Engineer: The target is a bacterial RES family NAD+ phosphorylase: MASIAKALQFVSLRCPSSLPRLMVQVWRLVKEKYAESAFSGDGARQAGGRFNSPGQPVVYTSESLALAELEILVHLPTSHLLDTYAAFRASLPETSVESLDREALPDDWRANPVPRGVQAVGDEWLQSGRSLALRVPSAVVPAEANVLVNPEHSDIEAVEVDGPFNPEADDRLL

The starting minibinder is: MSKELREKILRVSKESDRLFIDYIENGNEESLKKLLELFKENSDLFLIDSSGLGEEVREALKDMKYDYKIIEEHLRKRRRRR

Co-folded model of the target and the binder:
């Protein structure tokens, strides 16, 4: 009796690590010639982005391929732009994705040029190392999200990358 | 082709990509301005016949010419809208 009860308690104390991991999928478009370094974060390290200052590698992805295309086309609206681009799909554990509280953003977070206060939010997240990825609102489609991935995070190996794919944008979009 | 010219082509190509991508991804108008200045200062590179050149140099010239075409068309459209 006691050994059976102890064994059952031991089993019930071990949360099943075999529970299916829920995965989120995100998309990244890069110039085709840089496809082999698509997830290095070097572009954002060099130039910065809306959510990071120069000097810190970070990979910008979108929650859908359509959003990824809009993020590029908004500044140079021509269907020919995507002719030189390749698409990648990345899968990462849902539990590795932190969501940014919109209330943490300054009111001018969508402004151009990019406000330093917005970059500081992402810089703090990168420096903290607390999560593999950060879901942030899109300045282009604020109801939707982009996902920042820290390529230097200890869990980076959980990111599963598929591609390249042809973006196949319809010529009628522009 | 001289070693110096080859190195110039590759350096200008890399810098033009950085500026182009910063404009495309971040909307950084200063990077667009710098990109146009870079192309103007190196316009002699657009006259080079790339046939018979090494693959890396040919691709760099091809990419710059294509990006210039796209940017030029974009700017032409922006002027009409104003």
């Amino acid at each position: 009796m006691a050994s059976i009860a102890k064994a059952l308690q031991f089993v019930s104390l071990r949360c099943p690590s075999s529970l299916p991991r829920l995965m989120v999928q995100v998309w990244r478009l890069v110039k085709e010639k840089y496809a082999e370094s698509a997830f290095s974060g070097d572009g954002a390290r060099q130039a910065g982005g809306r959510f990071n200052s120069p000097g810190q590698p970070v990979v910008y992805t979108s929650e859908s391929l359509a959003l990824a295309e809009l993020e590029i086309l908004v500044h140079l609206p021509t269907s020919h732009l995507l002719d030189t681009y390749a698409a990648f799909r990345a899968s990462l554990p849902e539990t590795s994705v932190e969501s940014l509280d919109r209330e943490a953003l300054p009111d001018d977070w969508r402004a151009n040029p990019v406000p330093r206060g917005v970059q500081a939010v992402g810089d703090e997240w990168l420096q903290s190392g607390r999560s593999l990825a950060l879901r942030v609102p899109s300045a282009v489609v604020p109801a939707e999200a982009n996902v920042l991935v820290n390529p230097e995070h200890s869990d980076i190996e959980a990111v599963e990358v598929d591609g390249p794919f042809n973006p196949e944008a319809d010529d009628r979009l522009l | 082709m001289s070693k110096e010219l080859r190195e110039k082509i590759l350096r200008v190509s890399k810098e033009s990509d950085r500026l182009f991508i910063d404009y495309i991804e971040n909307g950084n108008e200063e990077s667009l301005k710098k990109l146009l200045e870079l192309f103007k200062e190196n316009s002699d590179l657009f006259l080079i016949d790339s046939s018979g050149l090494g693959e890396e140099v040919r691709e760099a010239l091809k990419d710059m010419k294509y990006d210039y075409k796209i940017i030029e068309e974009h700017l032409r459209k922006r002027r009409r809208r104003r």

Analyst: Every structure and binding effect here is a prediction, not an experimental finding.

Engineer: Take D to Y at binder position 17 with R to Q at 18. In helix 1, D17 salt-bridges target K31 and K33 and hydrogen-bonds to Y34, while R18 grazes Q46. Does the pair help or hurt?

Analyst: It hurts predicted binding badly, leaving no reliable placement on the target. Losing an acid beside those lysines is a plausible cause, though the mutations aren't separated.

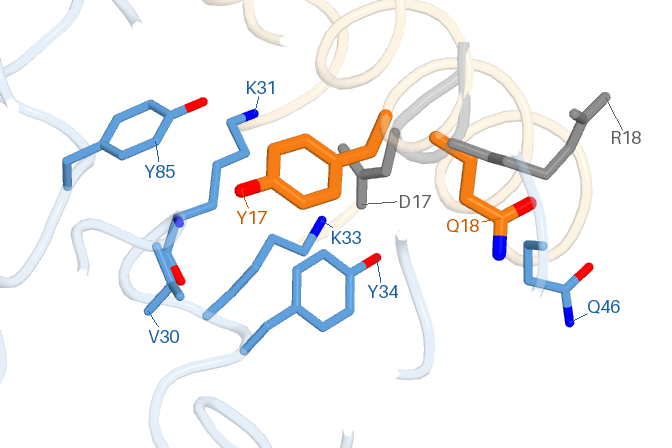
Binder positions 17 (D to Y) and 18 (R to Q), overlaid on the parent's pose near target K31, K33, Y34 and Q46, with old side chains gray, new ones orange and target residues blue. Dashes in these pictures mark polar contacts in a single prediction; the text follows the consensus of the predictions, so the two can differ.

Engineer: In helix 3, I71 rests against target L76. Would I to W at position 71 likely compromise the binder's hold?

Analyst: Yes, severely: no trustworthy complex is predicted. Tryptophan may be too bulky here.

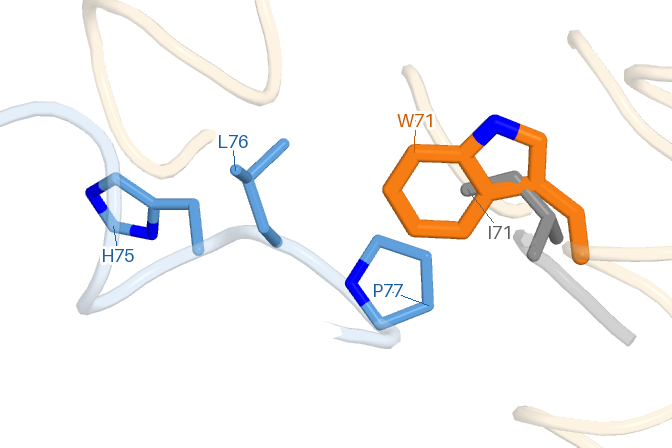
I to W at position 71, beside target H75, L76 and P77.

Engineer: Y66 hydrogen-bonds to target D83 and the H80 backbone, and H74 contacts target L76. Is complex formation favoured by Y to F at position 66 with H to V at 74?

Analyst: Strongly disfavoured in the prediction, with the binding mode uncertain. Phenylalanine lacks the hydrogen-bonding hydroxyl and valine has less reach, so either could be responsible.

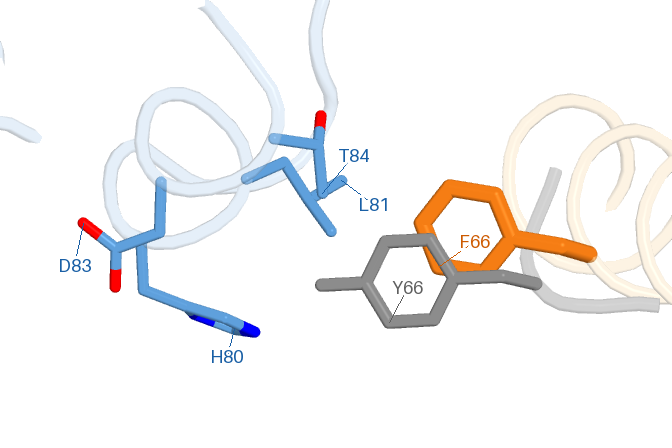
Y to F at position 66, near target H80, L81, D83 and T84.

Engineer: F20 and I24 both contact target L76 and L81, and N26 hydrogen-bonds to the target's G48 backbone. Before I order F to S at position 20, I to M at 24 and N to R at 26, do they hurt binding?

Analyst: Yes, predicted binding suffers greatly, and no dependable pose emerges. Stripping a ring from a hydrophobic patch is one suspect among the three.

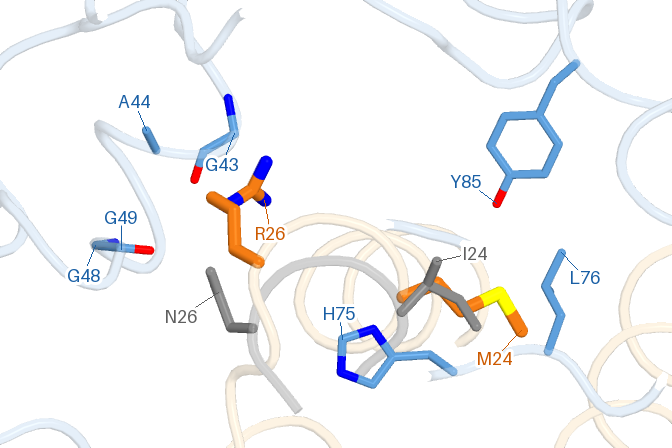
I to M at position 24 and N to R at 26, near target G48, H75, L76 and Y85.

Engineer: D67 salt-bridges target K31. Is the binder worse than the parent after D to E at position 67?

Analyst: Yes, far worse by prediction, with no credible docking. The charge is unchanged, so aspartate's shorter reach probably matters.

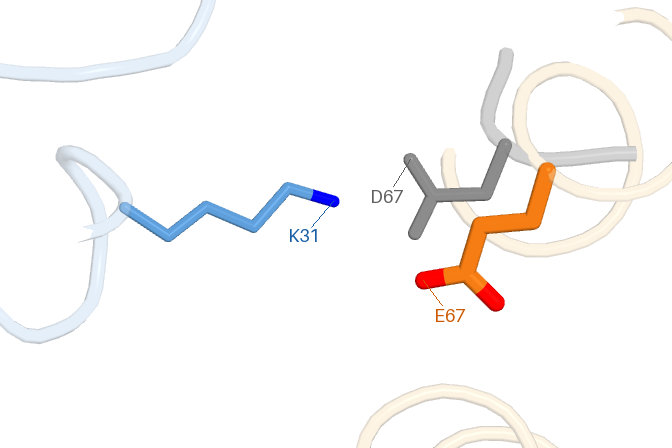
D to E at position 67, beside target K31.

Engineer: Do N to Q at position 26 and D to S at 67, the partners of target G48 and K31, strengthen binding?

Analyst: No, predicted binding gets much weaker and the pose is unresolved. Serine cannot form the salt bridge, although glutamine may share the blame.

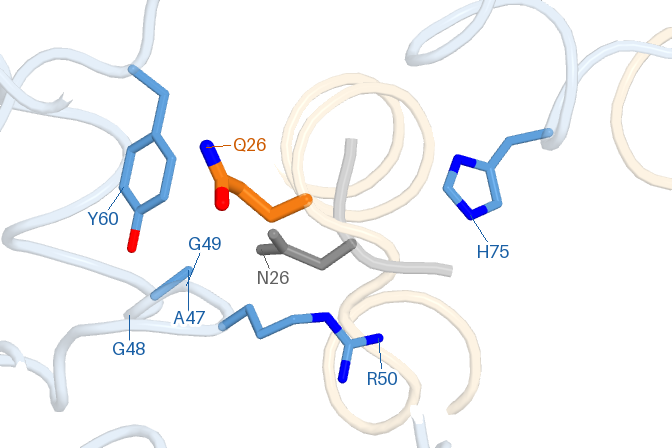
N to Q at position 26, near target G48, G49 and H75.

Engineer: D22, in helix 1, only brushes target A47. Does D to Q at position 22 help or hurt?

Analyst: It helps in the prediction, and this variant becomes the parent. Q22 hydrogen-bonds to target Q46 and lies against A47, while binder E25 gains target R28 and Y85. These additions may outweigh the lost bonds from D17 to target K31 and from I24 to target H75.

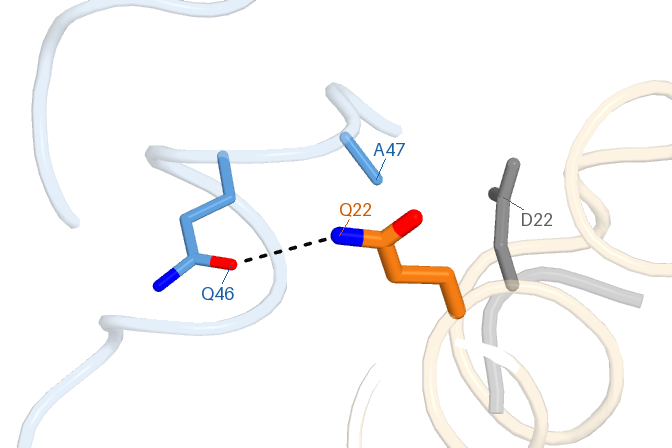
D to Q at position 22, beside target Q46 and A47.

Engineer: Y66 bonds to target H80 and D83, and I71 touches target L76. Would Y to E at position 66 with I to L at 71 likely compromise the hold?

Analyst: Yes, it is expected to loosen. E66 hardly reaches target H80, and L71 only skims L76. Both lose contact, and glutamate may also be repelled by target D83.

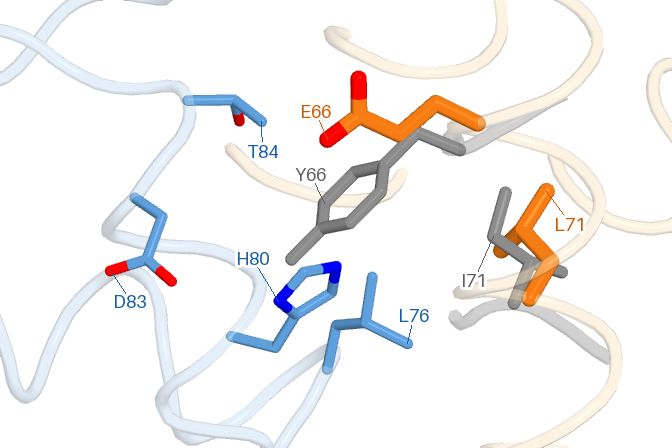
Y to E at position 66 and I to L at 71, near target L76, H80 and D83.

Engineer: R18 grazes target Q46, I24 contacts target I72, H75, L76 and L81, and binder L75 has no lasting partner. Is complex formation favoured by R to F at position 18, I to V at 24 and L to V at 75?

Analyst: Favoured, the predictions say, and all three carry forward. F18 settles against target Q46, V24 keeps I72, L76 and L81, and V75 makes no persistent contact. The ring's added packing could explain the gain, but it isn't isolated.

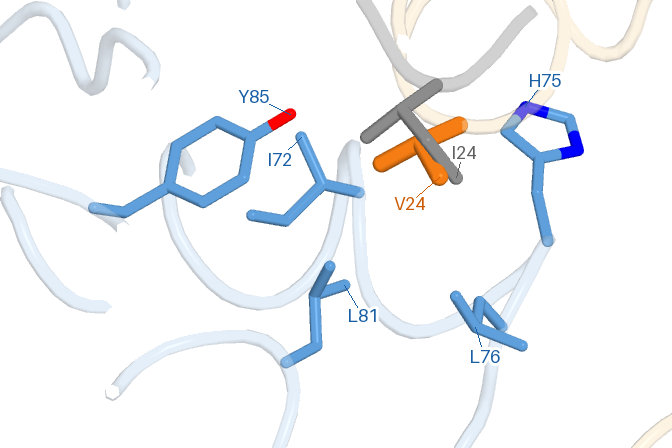
I to V at position 24, among target I72, H75, L76 and L81.

Engineer: K14, in helix 1, has no regular target contact. Before K to D at position 14 goes on the order sheet, does it hurt binding?

Analyst: Yes, predicted binding suffers. D14 just brushes target Y34, and binder S13 gains a hydrogen bond to target K33. These contacts don't explain the decline.

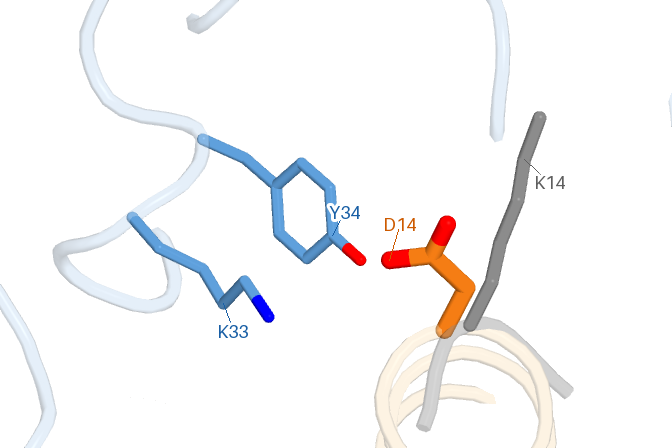
K to D at position 14, near target K33 and Y34.

Engineer: N26 still bonds to the target's G48 backbone. Is the binder worse after N to S at position 26?

Analyst: No, it is predicted to bind about the same, so the parent stays. S26 loses that bond and grazes target H75, while binder E25 trades target Y85 for R28. The G48 bond appears dispensable.

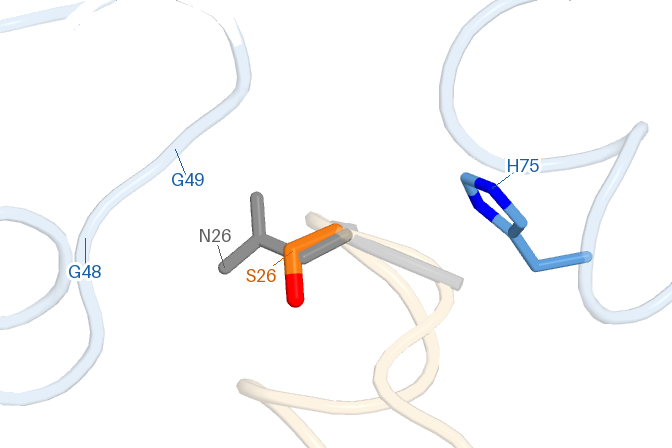
N to S at position 26, near target G48, G49 and H75.

Engineer: Q22 lies against target A47, and D67 pairs with target K31. Do Q to E at position 22 and D to G at 67 strengthen binding?

Analyst: No, computed binding is far weaker. E22 still touches A47, but G67 loses the salt bridge, and binder Y66 loses its bond to target D83. I suspect the glycine, which can also destabilise a helix.

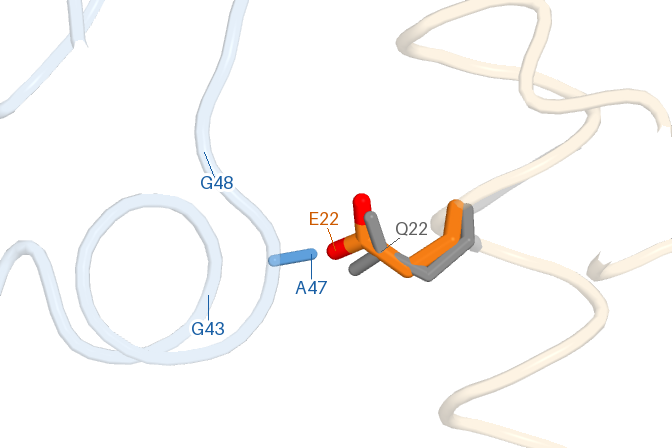
Q to E at position 22, near target G43, A47 and G48.

Engineer: F20 sits against target K31, L76 and L81. Does F to A at position 20 help or hurt?

Analyst: It hurts greatly in the prediction. A20 has no sustained contact, the binder shifts, and its Y23 loses a bond to the target's H75 backbone. The ring probably anchors helix 1 by filling space that small residues leave empty.

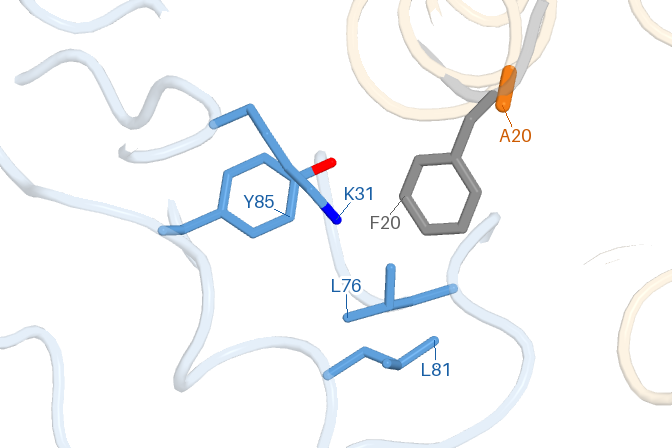
F to A at position 20, among target K31, L76, L81 and Y85.

Engineer: E25 hydrogen-bonds to target Y85, and D67 bridges to target K31. Would E to K at position 25 with D to S at 67 likely compromise the hold?

Analyst: Yes, heavily, with no convincing complex predicted. Lysine could be repelled by target R28, but losing D67 might suffice.

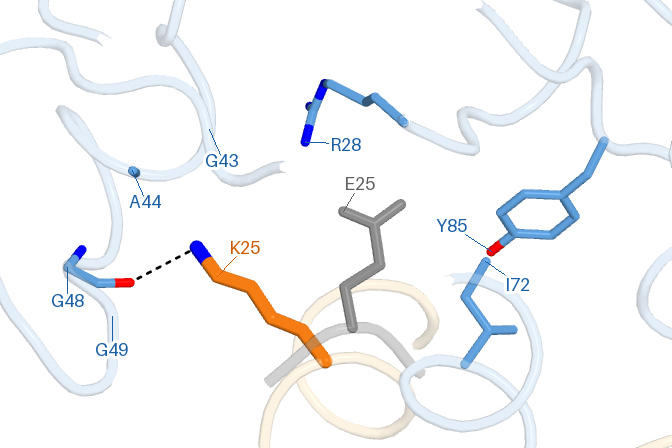
E to K at position 25, near target R28, I72 and Y85.

Engineer: Q22 touches target A47, and I70 contacts target L76 and H80. Is complex formation favoured by Q to D at position 22 with I to L at 70?

Analyst: Favoured in the prediction, making this the new parent. L70 now meets target H80 and L81, D22 only skims A47, and binder F18 picks up A47. Leucine may fit this patch better, though it isn't tried alone. Glutamine at 22 seems unnecessary in this setting.

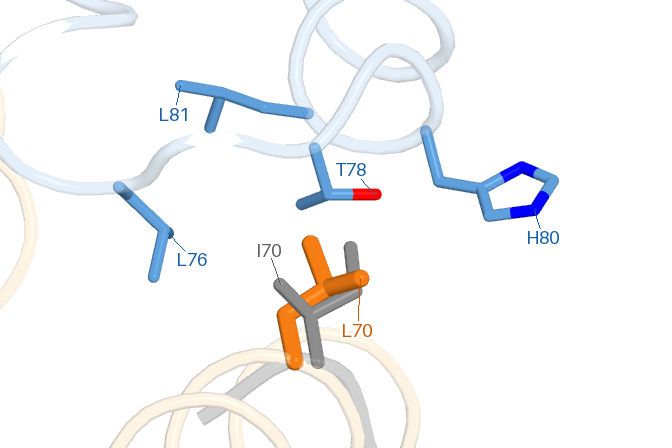
I to L at position 70, among target L76, H80 and L81.

Engineer: G54 sits in a binder loop without a stable target contact. Before I order G to E at position 54, does it hurt binding?

Analyst: No, it's predicted to be essentially neutral, and the parent stays. E54 finds no partner either, probably being too far from the target.

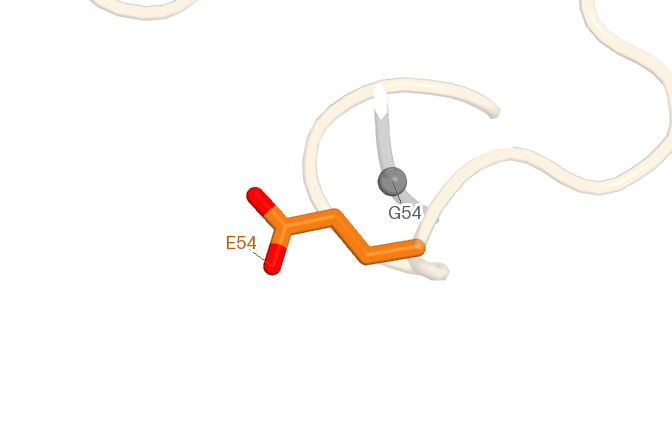
G to E at position 54, with no target residue close enough to draw.

Engineer: Which design is best overall, and what does this target want?

Analyst: The best carries F18, V24, L70 and V75, with position 22 back to aspartate, and is predicted to bind far better than the start: MSKELREKILRVSKESDFLFIDYVENGNEESLKKLLELFKENSDLFLIDSSGLGEEVREALKDMKYDYKLIEEHVRKRRRRR

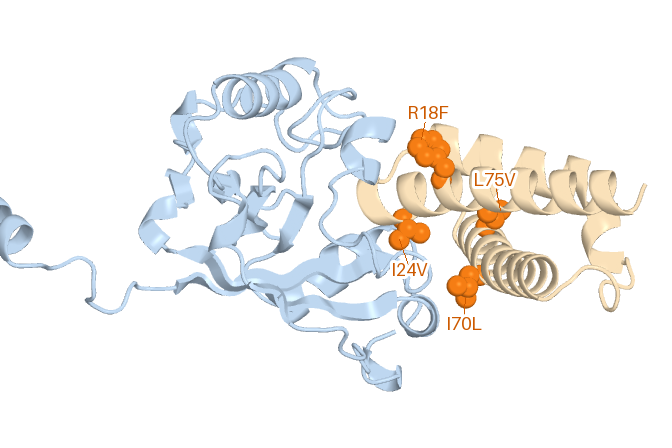
The final complex, with the target pale blue, the binder pale orange and side chains that differ from the start as orange spheres.

The predictions favour a hydrophobic centre, with binder F20, V24, L70 and I71 covering the target's I72, L76 and L81 patch. Position 20 seems to need a large ring, while 24 accepts valine or isoleucine. Binder F18 adds packing against target Q46 and A47.

Around that centre, they favour acids at binder positions 17, 63 and 67 facing target K31 and K33, specifically aspartate at 67. They also favour keeping binder Y66 bonded to target D83, and Y23 and H74 to the target's H75 backbone, though these are never changed alone. Position 26 tolerates serine, and 54 glutamate. The predictions argue against shrinking F20, replacing D67, tryptophan at 71 and aspartate at 14.